# Designing a minibinder for a DUF559 domain-containing protein

The target was a DUF559 domain-containing protein from unclassified Caudoviricetes.

Target sequence: MLEPYRINSQIKSPKAKRKAKSSSISKSISAKTILEAELKRVIEFVCEHRFHKTRKWRLDYFIPSLKIGIELHGGVHSNGRHTRGAGFTEDREKMNEAMIAGILVLEVTTEQVKNGKAISMIKRAIETRRHELCKDK

Starting binder: QSEFEGETEEERRARLGAAPRASLVILYKFEKKAGELVWYMKGRRGILEFISEEETYTASFNKDEIRVLINVFKKYAPQHKGFIKRLELDAQ

Computed backbone of the complex, before any changes:
Amino acid sequence: MLEPYRINSQIKSPKAKRKAKSSSISKSISAKTILEAELKRVIEFVCEHRFHKTRKWRLDYFIPSLKIGIELHGGVHSNGRHTRGAGFTEDREKMNEAMIAGILVLEVTTEQVKNGKAISMIKRAIETRRHELCKDK
Amino acid sequence: QSEFEGETEEERRARLGAAPRASLVILYKFEKKAGELVWYMKGRRGILEFISEEETYTASFNKDEIRVLINVFKKYAPQHKGFIKRLELDAQ
Repeated sequence: MLEPYRINSQIKSPKAKRKAKSSSISKSISAKTILEAELKRVIEFVCEHRFHKTRKWRLDYFIPSLKIGIELHGGVHSNGRHTRGAGFTEDREKMNEAMIAGILVLEVTTEQVKNGKAISMIKRAIETRRHELCKDK
Repeated sequence: QSEFEGETEEERRARLGAAPRASLVILYKFEKKAGELVWYMKGRRGILEFISEEETYTASFNKDEIRVLINVFKKYAPQHKGFIKRLELDAQ
């Protein structure tokens, strides 16, 4: 019977003590973690991107090389966007201003991340924008 | 290829999403966070854990799933040659 194989990460530990919480990699994995793991293999991206000089708006993810923004929305509710009044209006303004700034904004849901549709759509957007940039060579 | 004959779209999505997704998630956390990656066999299944200060992520792999894990590491983290050799041994 072989001993366990162990590898330490390259990232320095911020603390000496460890708190162990077990979680199964299955249905309990957050959509945020899934999307980031998938994006990591596709293209360089940043999180919580500020795109406006004076407003505190942030896009959940941003691909600087192609100016693609990604918004990840939690589940869908009957009292979702149109029951939030001023919040709904500000969200529309935020998205419009990002597009005016030349950002292609994709809005995806946690369900779409989990069923693979989100990463497929993002890859299509990347391909399309890359072809646009290649036309200028 | 014949081993997937008669597979529904839903079954295919689950199969293709489970093992490679688990492998990518653990590798992503291993690359992003301070911690330790631990692999051991428990009976006929391999257990892969990423142990960090905040939490432990655990997944188990049958023989076919170990081969998926090998392919993920060969593609995205080939510098871990010793680990890949251990996985190949355990996948037999």

Every structure and outcome here was computed, and none was confirmed by experiment.

## 1. A34P+E53D

Against the starting binder, our first incumbent, A34P+E53D likely lost on binding. Both replacements sat in binder loops, where A34 had rested on target I11 and S13, and E53 had grazed target K17 and R18. The candidate found no reliable pose, leaving no contacts to explain the loss.

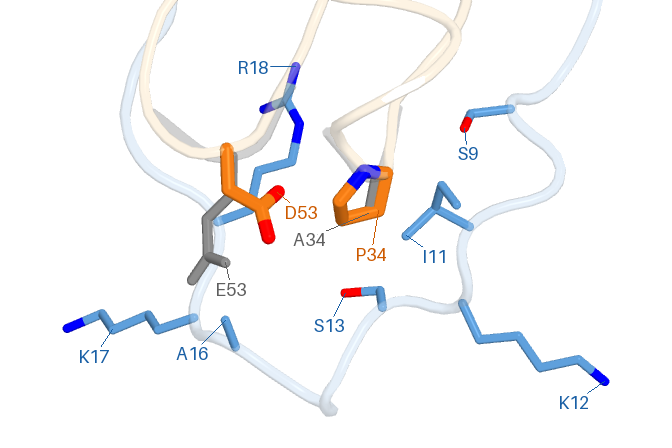
A34P+E53D near target I11, S13, K17 and R18, with old side chains gray, new ones orange and target residues blue. These views use one predicted model apiece and draw its polar contacts as dashes; the text counts only contacts that most of the models share.

## 2. P20R+A34P

With P20R+A34P, binding was expected to increase, and this candidate became the incumbent. Position 20, in the binder's first helix, made no steady contact either way, while P34 kept alanine's contacts with target I11 and S13. Binder F30 gained a backbone hydrogen bond to target S9, and binder R21 traded its salt bridge with target E38 for packing. Proline may have stiffened the loop, but neither replacement was tested alone.

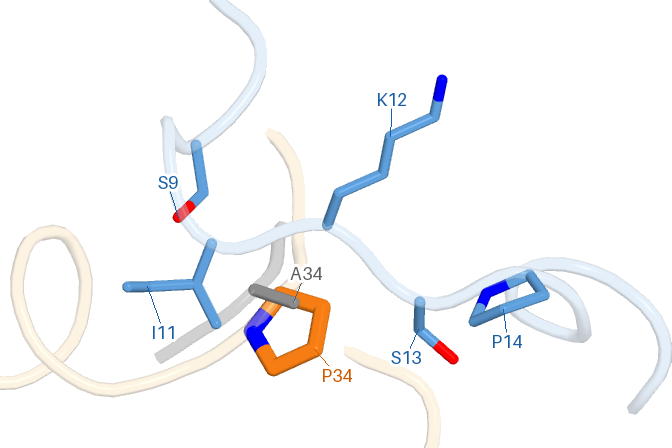
A34P beside target S9, I11 and S13.

## 3. L27Q+V38W+Y76W+G82T

Carrying L27Q+V38W+Y76W+G82T, the binder was predicted to bind far worse. Its helical residues L27 and Y76 had bordered target R41, its strand residue V38 had lain against target R6, and G82 had brushed target Y5. Three positions grew bulkier, so crowding may explain why no dependable pose emerged.

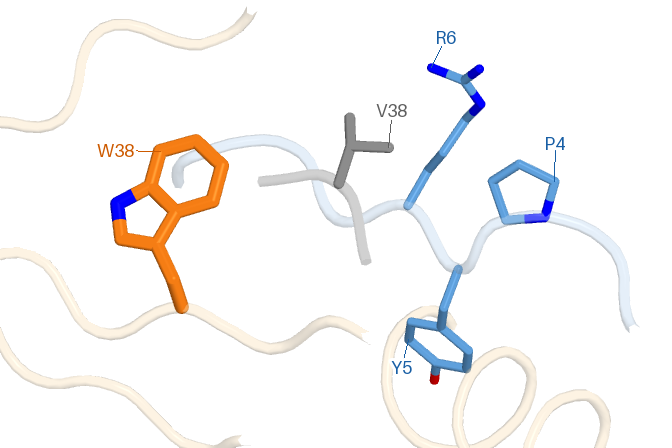
V38W overlaid on the incumbent's pose, near target P4, Y5 and R6.

## 4. L37F+W39Y

Modelled engagement of the target by L37F+W39Y waned sharply. Both positions, in the binder's first strand, kept their backbone hydrogen bonds to target I7 and Y5, and Y39 even added packing on Y5. Binder E31 lost a salt bridge to target K40, but the contacts hardly explained so large a drop.

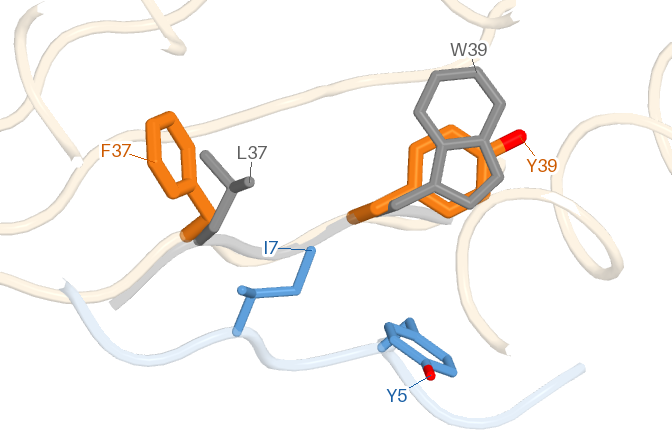
L37F+W39Y opposite target Y5 and I7.

## 5. R21L+F83V

The affinity of R21L+F83V was estimated to be much lower than the incumbent's, with no credible pose. From the binder's first helix, R21 had touched target I34, E38 and N115 and hydrogen-bonded to the backbone of K114, a bond leucine's side chain cannot make. In the third helix, valine also offered less surface than F83 had for covering target Y5 and I7.

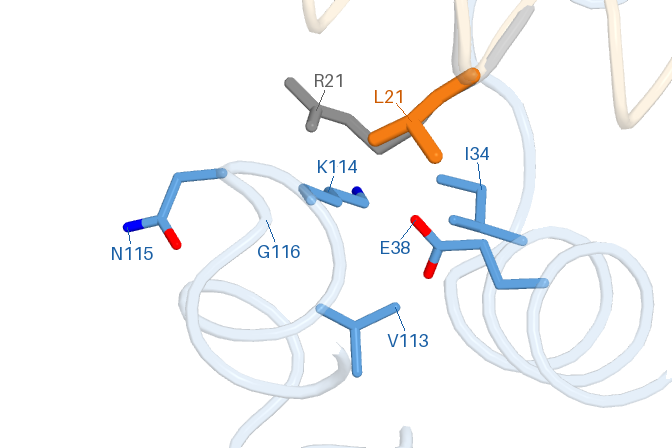
R21L overlaid on the incumbent's pose, near target I34, E38, K114 and N115.

## 6. L27M+E53R+E54A+Y57D

With L27M+E53R+E54A+Y57D, binding would probably have been badly compromised, and the pose became uncertain. Binder L27 and E54 had made little or no contact. However, E53R brought positive charge toward target K17 and R18, while Y57D put an acid where the binder's third strand had met hydrophobic target I29. Either mismatch could have contributed.

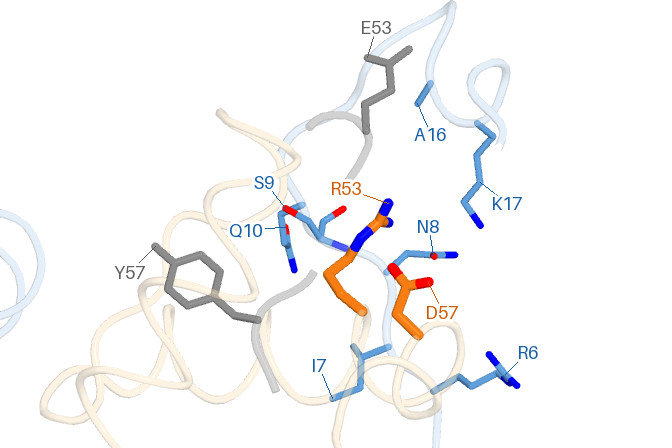
E53R and Y57D overlaid on the incumbent's pose, with target R6 through Q10, A16 and K17.

## 7. R21Y+E55D

Against the incumbent, R21Y+E55D likely lost heavily, and no convincing complex formed. Binder E55, in the third strand, had only skimmed target S23 and S24. That made R21Y the likelier culprit, since tyrosine lacks the flexible, charged arm that had reached past target E38 to the K114 backbone.

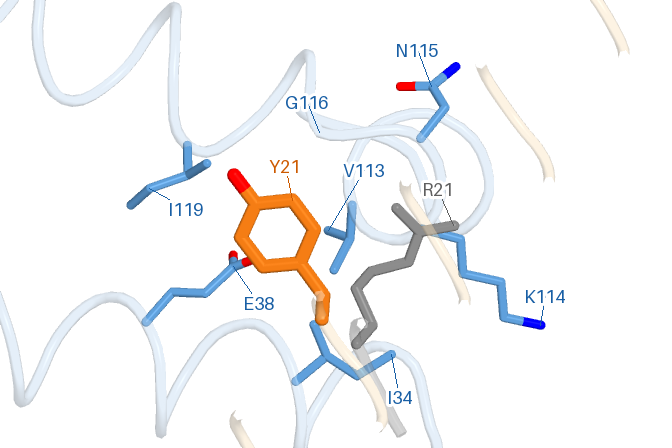
R21Y near target I34, E38, K114 and N115.

## 8. V25T+E31R+L37V+E54L

Once V25T+E31R+L37V+E54L went in, binding was expected to decrease steeply, and the pose was unresolved. Binder V25 had nestled against target I29, T33 and I34, a largely nonpolar patch less suited to threonine. E31R reversed a charge that had paired with target K40 and R41, plausibly causing repulsion. L37V shortened a side chain resting on target I7, while binder E54 had no steady partner.

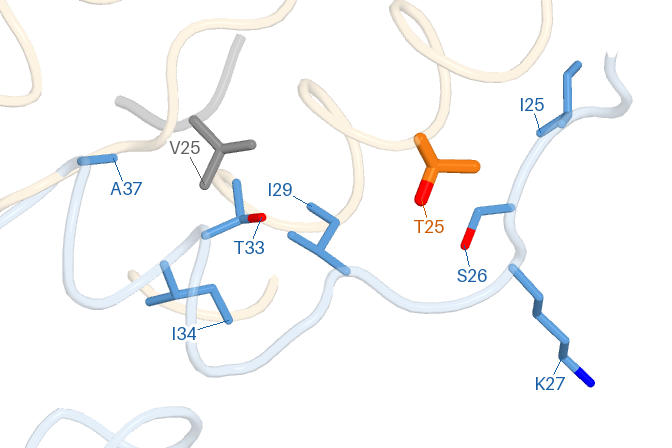
V25T overlaid on the incumbent's pose, near target I29, T33 and I34.

## 9. L24R+E55A

Carrying L24R+E55A, the binder was predicted to bind much more weakly and had no settled pose. Both original residues had made only light contact, L24 with target A37, E38 and R41, and E55 with target S23 and S24. Perhaps a long, positive side chain fitted poorly beside target R41.

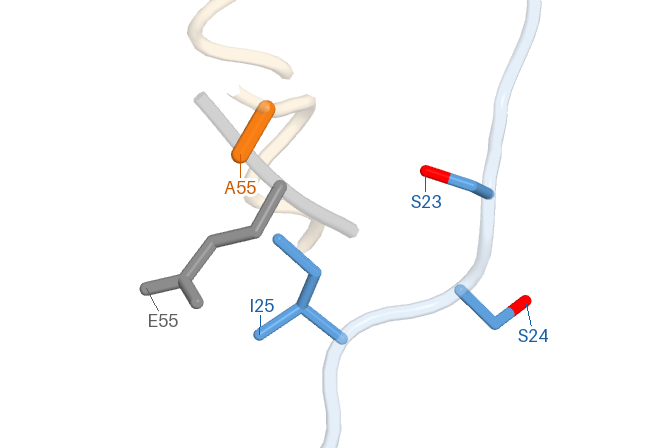
E55A near target S23, S24 and I25.

## 10. P34A+K81E

Predicted engagement by P34A+K81E waned. The restored alanine still touched target I11 and S13, and binder position 81 made no steady contact either way. A backbone hydrogen bond to target S9 shifted from binder F30 to G35. This was consistent with proline shaping the loop, although the charge reversal at 81 could also have mattered.

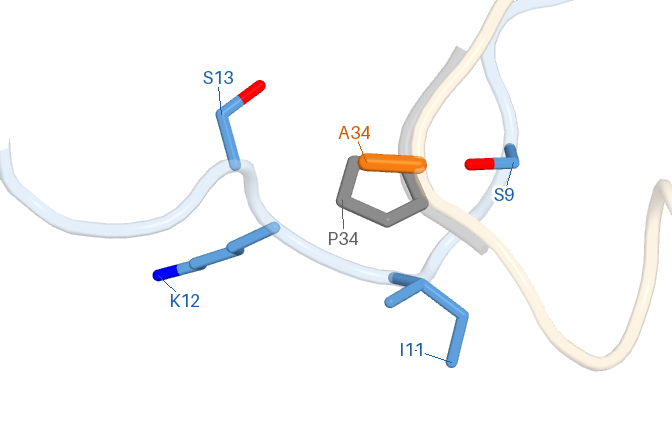
P34A beside target S9, I11 and S13.

## 11. R21N+E55R

The affinity of R21N+E55R was estimated to fall far below the incumbent's, without a trustworthy pose. Asparagine can donate hydrogen bonds, but was probably too short to reach the target K114 backbone as arginine had. E55R also added positive charge near target S23, in a lysine-rich stretch.

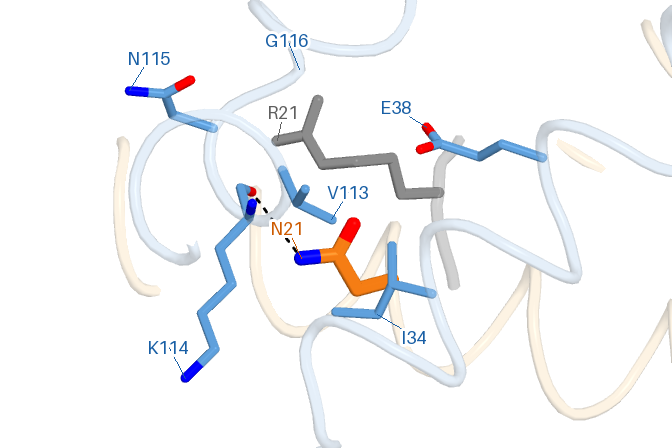
R21N near target I34, E38, K114 and N115.

## 12. Y57I+F83L

With Y57I+F83L, binding would probably have improved, so this candidate became the incumbent. Binder I57 touched target I25 as well as I29, suggesting that a branched hydrocarbon suited these isoleucines. L83 preserved the packing on target Y5 and I7 and the backbone hydrogen bond to Y5. Binder E53 now leaned on target K17, and E31 gave up its salt bridge to target K40, which was evidently dispensable. The two replacements' contributions could not be separated.

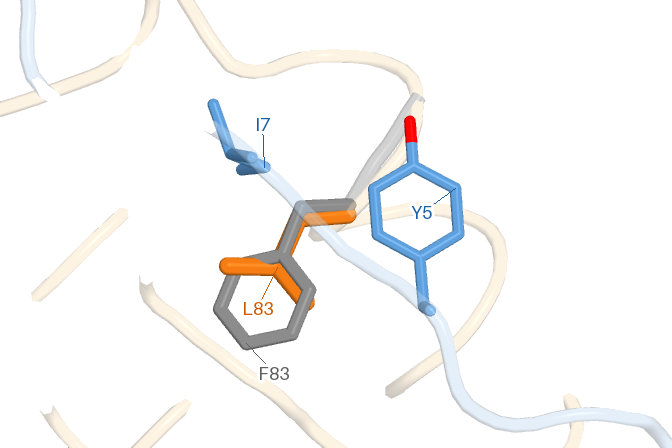
F83L against target Y5 and I7.

## 13. F30L+G35F+W39Y+T56L

Against the incumbent, F30L+G35F+W39Y+T56L likely lost by a wide margin, yielding no firm pose. Binder F30 had covered target I7, N8 and S9. The other three had formed backbone hydrogen bonds: G35 with target S9, W39 with target Y5, and T56 with target K21 and S23. Such pairing depends on backbone shape, which replacing a loop glycine may have disturbed.

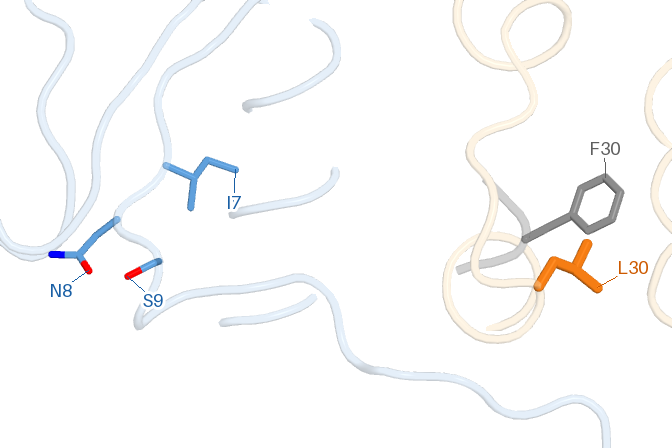
F30L beside target I7, N8 and S9.

## 14. R21Y+E31V+E36L+T56S

With R21Y+E31V+E36L+T56S, binding was expected to decrease greatly, and the placement was unreliable. Besides losing R21, the binder lost the acids that had paired with target R41 (from E31) and target R6 (from E36). Hydrocarbon side chains cannot form those salt bridges, a plausible cost, while T56S made a milder change in the third strand.

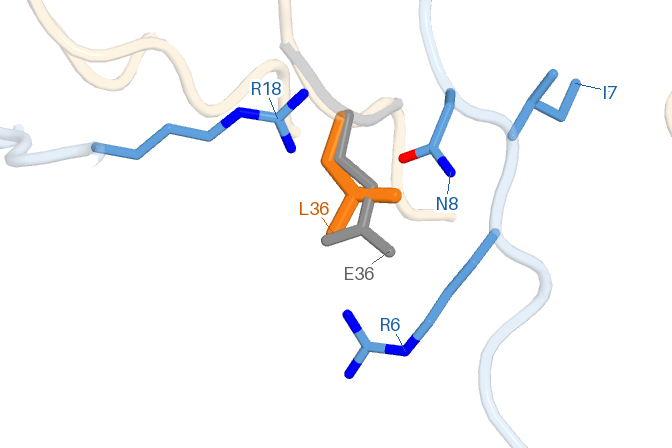
E36L overlaid on the incumbent's pose, near target R6, N8 and R18.

## 15. T8S+L69A

Carrying T8S+L69A, the binder was predicted to bind far worse, with no clear pose. Neither its loop residue T8 nor L69 in its second helix had steadily touched the target, so the contacts offered no explanation.

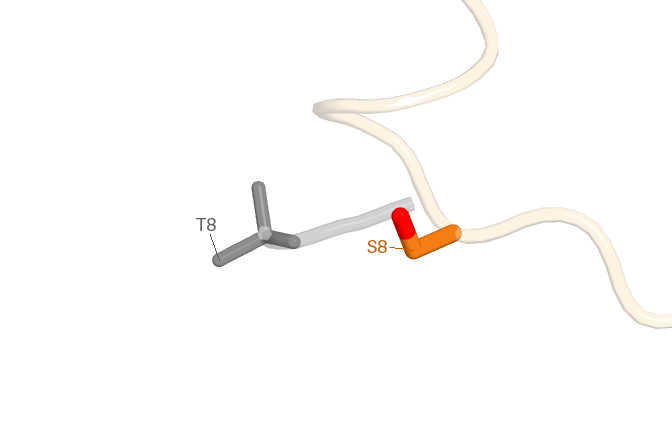
T8S overlaid on the incumbent's pose, with no target residue close enough to draw.

## 16. E36D+E55N

Computed engagement by E36D+E55N waned markedly. Binder D36 kept the salt bridge to target R6 and added a hydrogen bond to target N8, while N55 only grazed target K21. Elsewhere, binder Y28 lost its packing on target E36, and binder E53 came away from target K17. Conserving the charge was not enough, though these small shifts did not fully explain the drop.

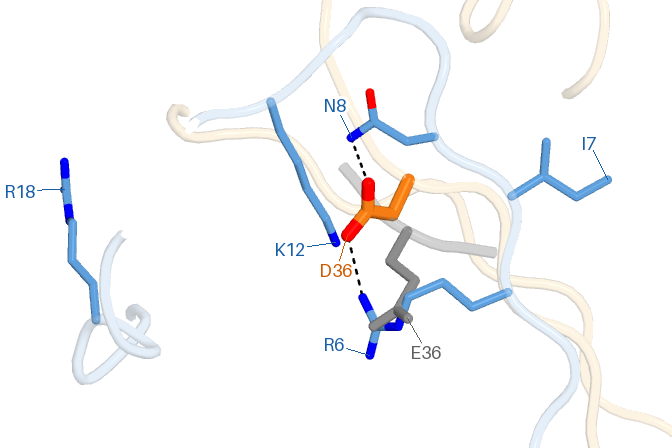
E36D near target R6 and N8.

## 17. R21N+V38Y

The affinity of R21N+V38Y was estimated to be far lower than the incumbent's, and no pose was secure. Asparagine again probably fell short of the target K114 backbone. Tyrosine, like tryptophan earlier, may have been too bulky where binder V38 met target R6.

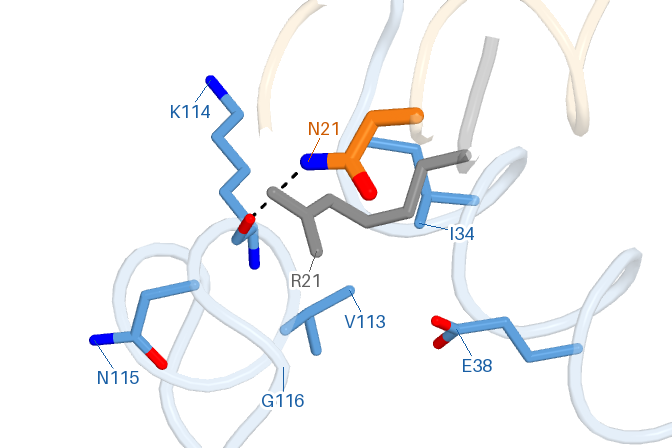
R21N beside target E38, K114 and N115.

## 18. A22L+K29Q+E53D+L69A

With A22L+K29Q+E53D+L69A, binding would probably have improved, and this candidate became the incumbent. In the binder's first helix, L22 brushed target I29 where alanine had packed on target I25, and Q29 grazed target T33 as lysine had. Binder D53 stayed against target K17, A69 made no steady contact, and R21 gained packing on target G116. These modest changes did not pinpoint the gain. E53D and L69A had both appeared in losing candidates, a reminder that context matters.

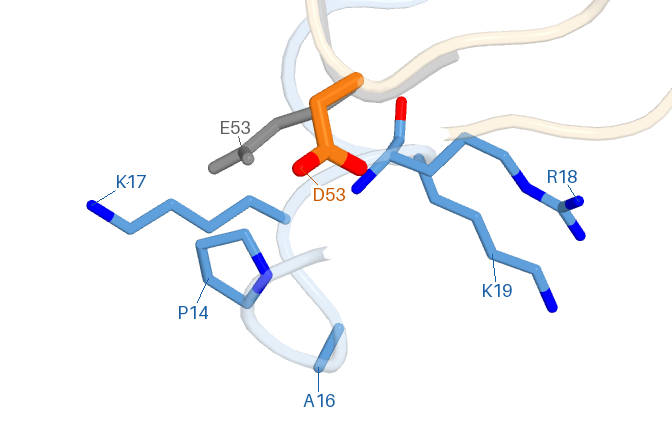
E53D near target K17 and R18.

## What the predictions favor

The best design carried P20R+A22L+K29Q+A34P+E53D+Y57I+L69A+F83L and was predicted to bind far better than the start, with a confidently modelled interface.

Final binder: QSEFEGETEEERRARLGAARRLSLVILYQFEKKPGELVWYMKGRRGILEFISDEETITASFNKDEIRVAINVFKKYAPQHKGLIKRLELDAQ

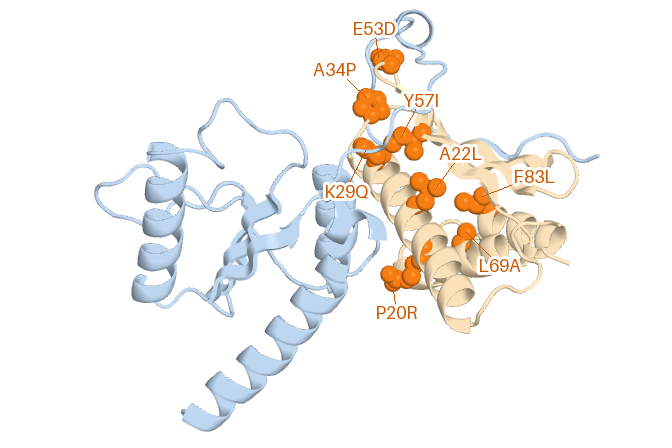
The final complex, with the target pale blue, the binder pale orange and side chains differing from the start as orange spheres.

Because replacements always came in groups, these preferences are inferences. The predictions favor backbone pairing with the target's N-terminal strand and adjoining loop: binder G35, L37 and W39 with target S9, I7 and Y5. Around this, they favor proline at binder 34, phenylalanine at 30, a compact valine at 38, and leucine at 83 over target Y5 and I7.

Along the binder's first helix, they favor arginine at 21, reaching the target K114 backbone, since every candidate replacing it fared far worse. Binder Y28 held onto target E36, A37 and K40 but was never varied. Nonpolar V25 and I57 suited target I29. The binder's acidic side chains suited the target's basic ones, with E31 facing R41, E36 facing R6, and D53 beside K17.

The predictions argue against removing those acids, bringing positive charge toward target K17 or R41, putting polar groups against target I29, or placing large aromatic residues at binder 35 and 38. Even conservative replacements along the binder's first strand accompanied large predicted losses.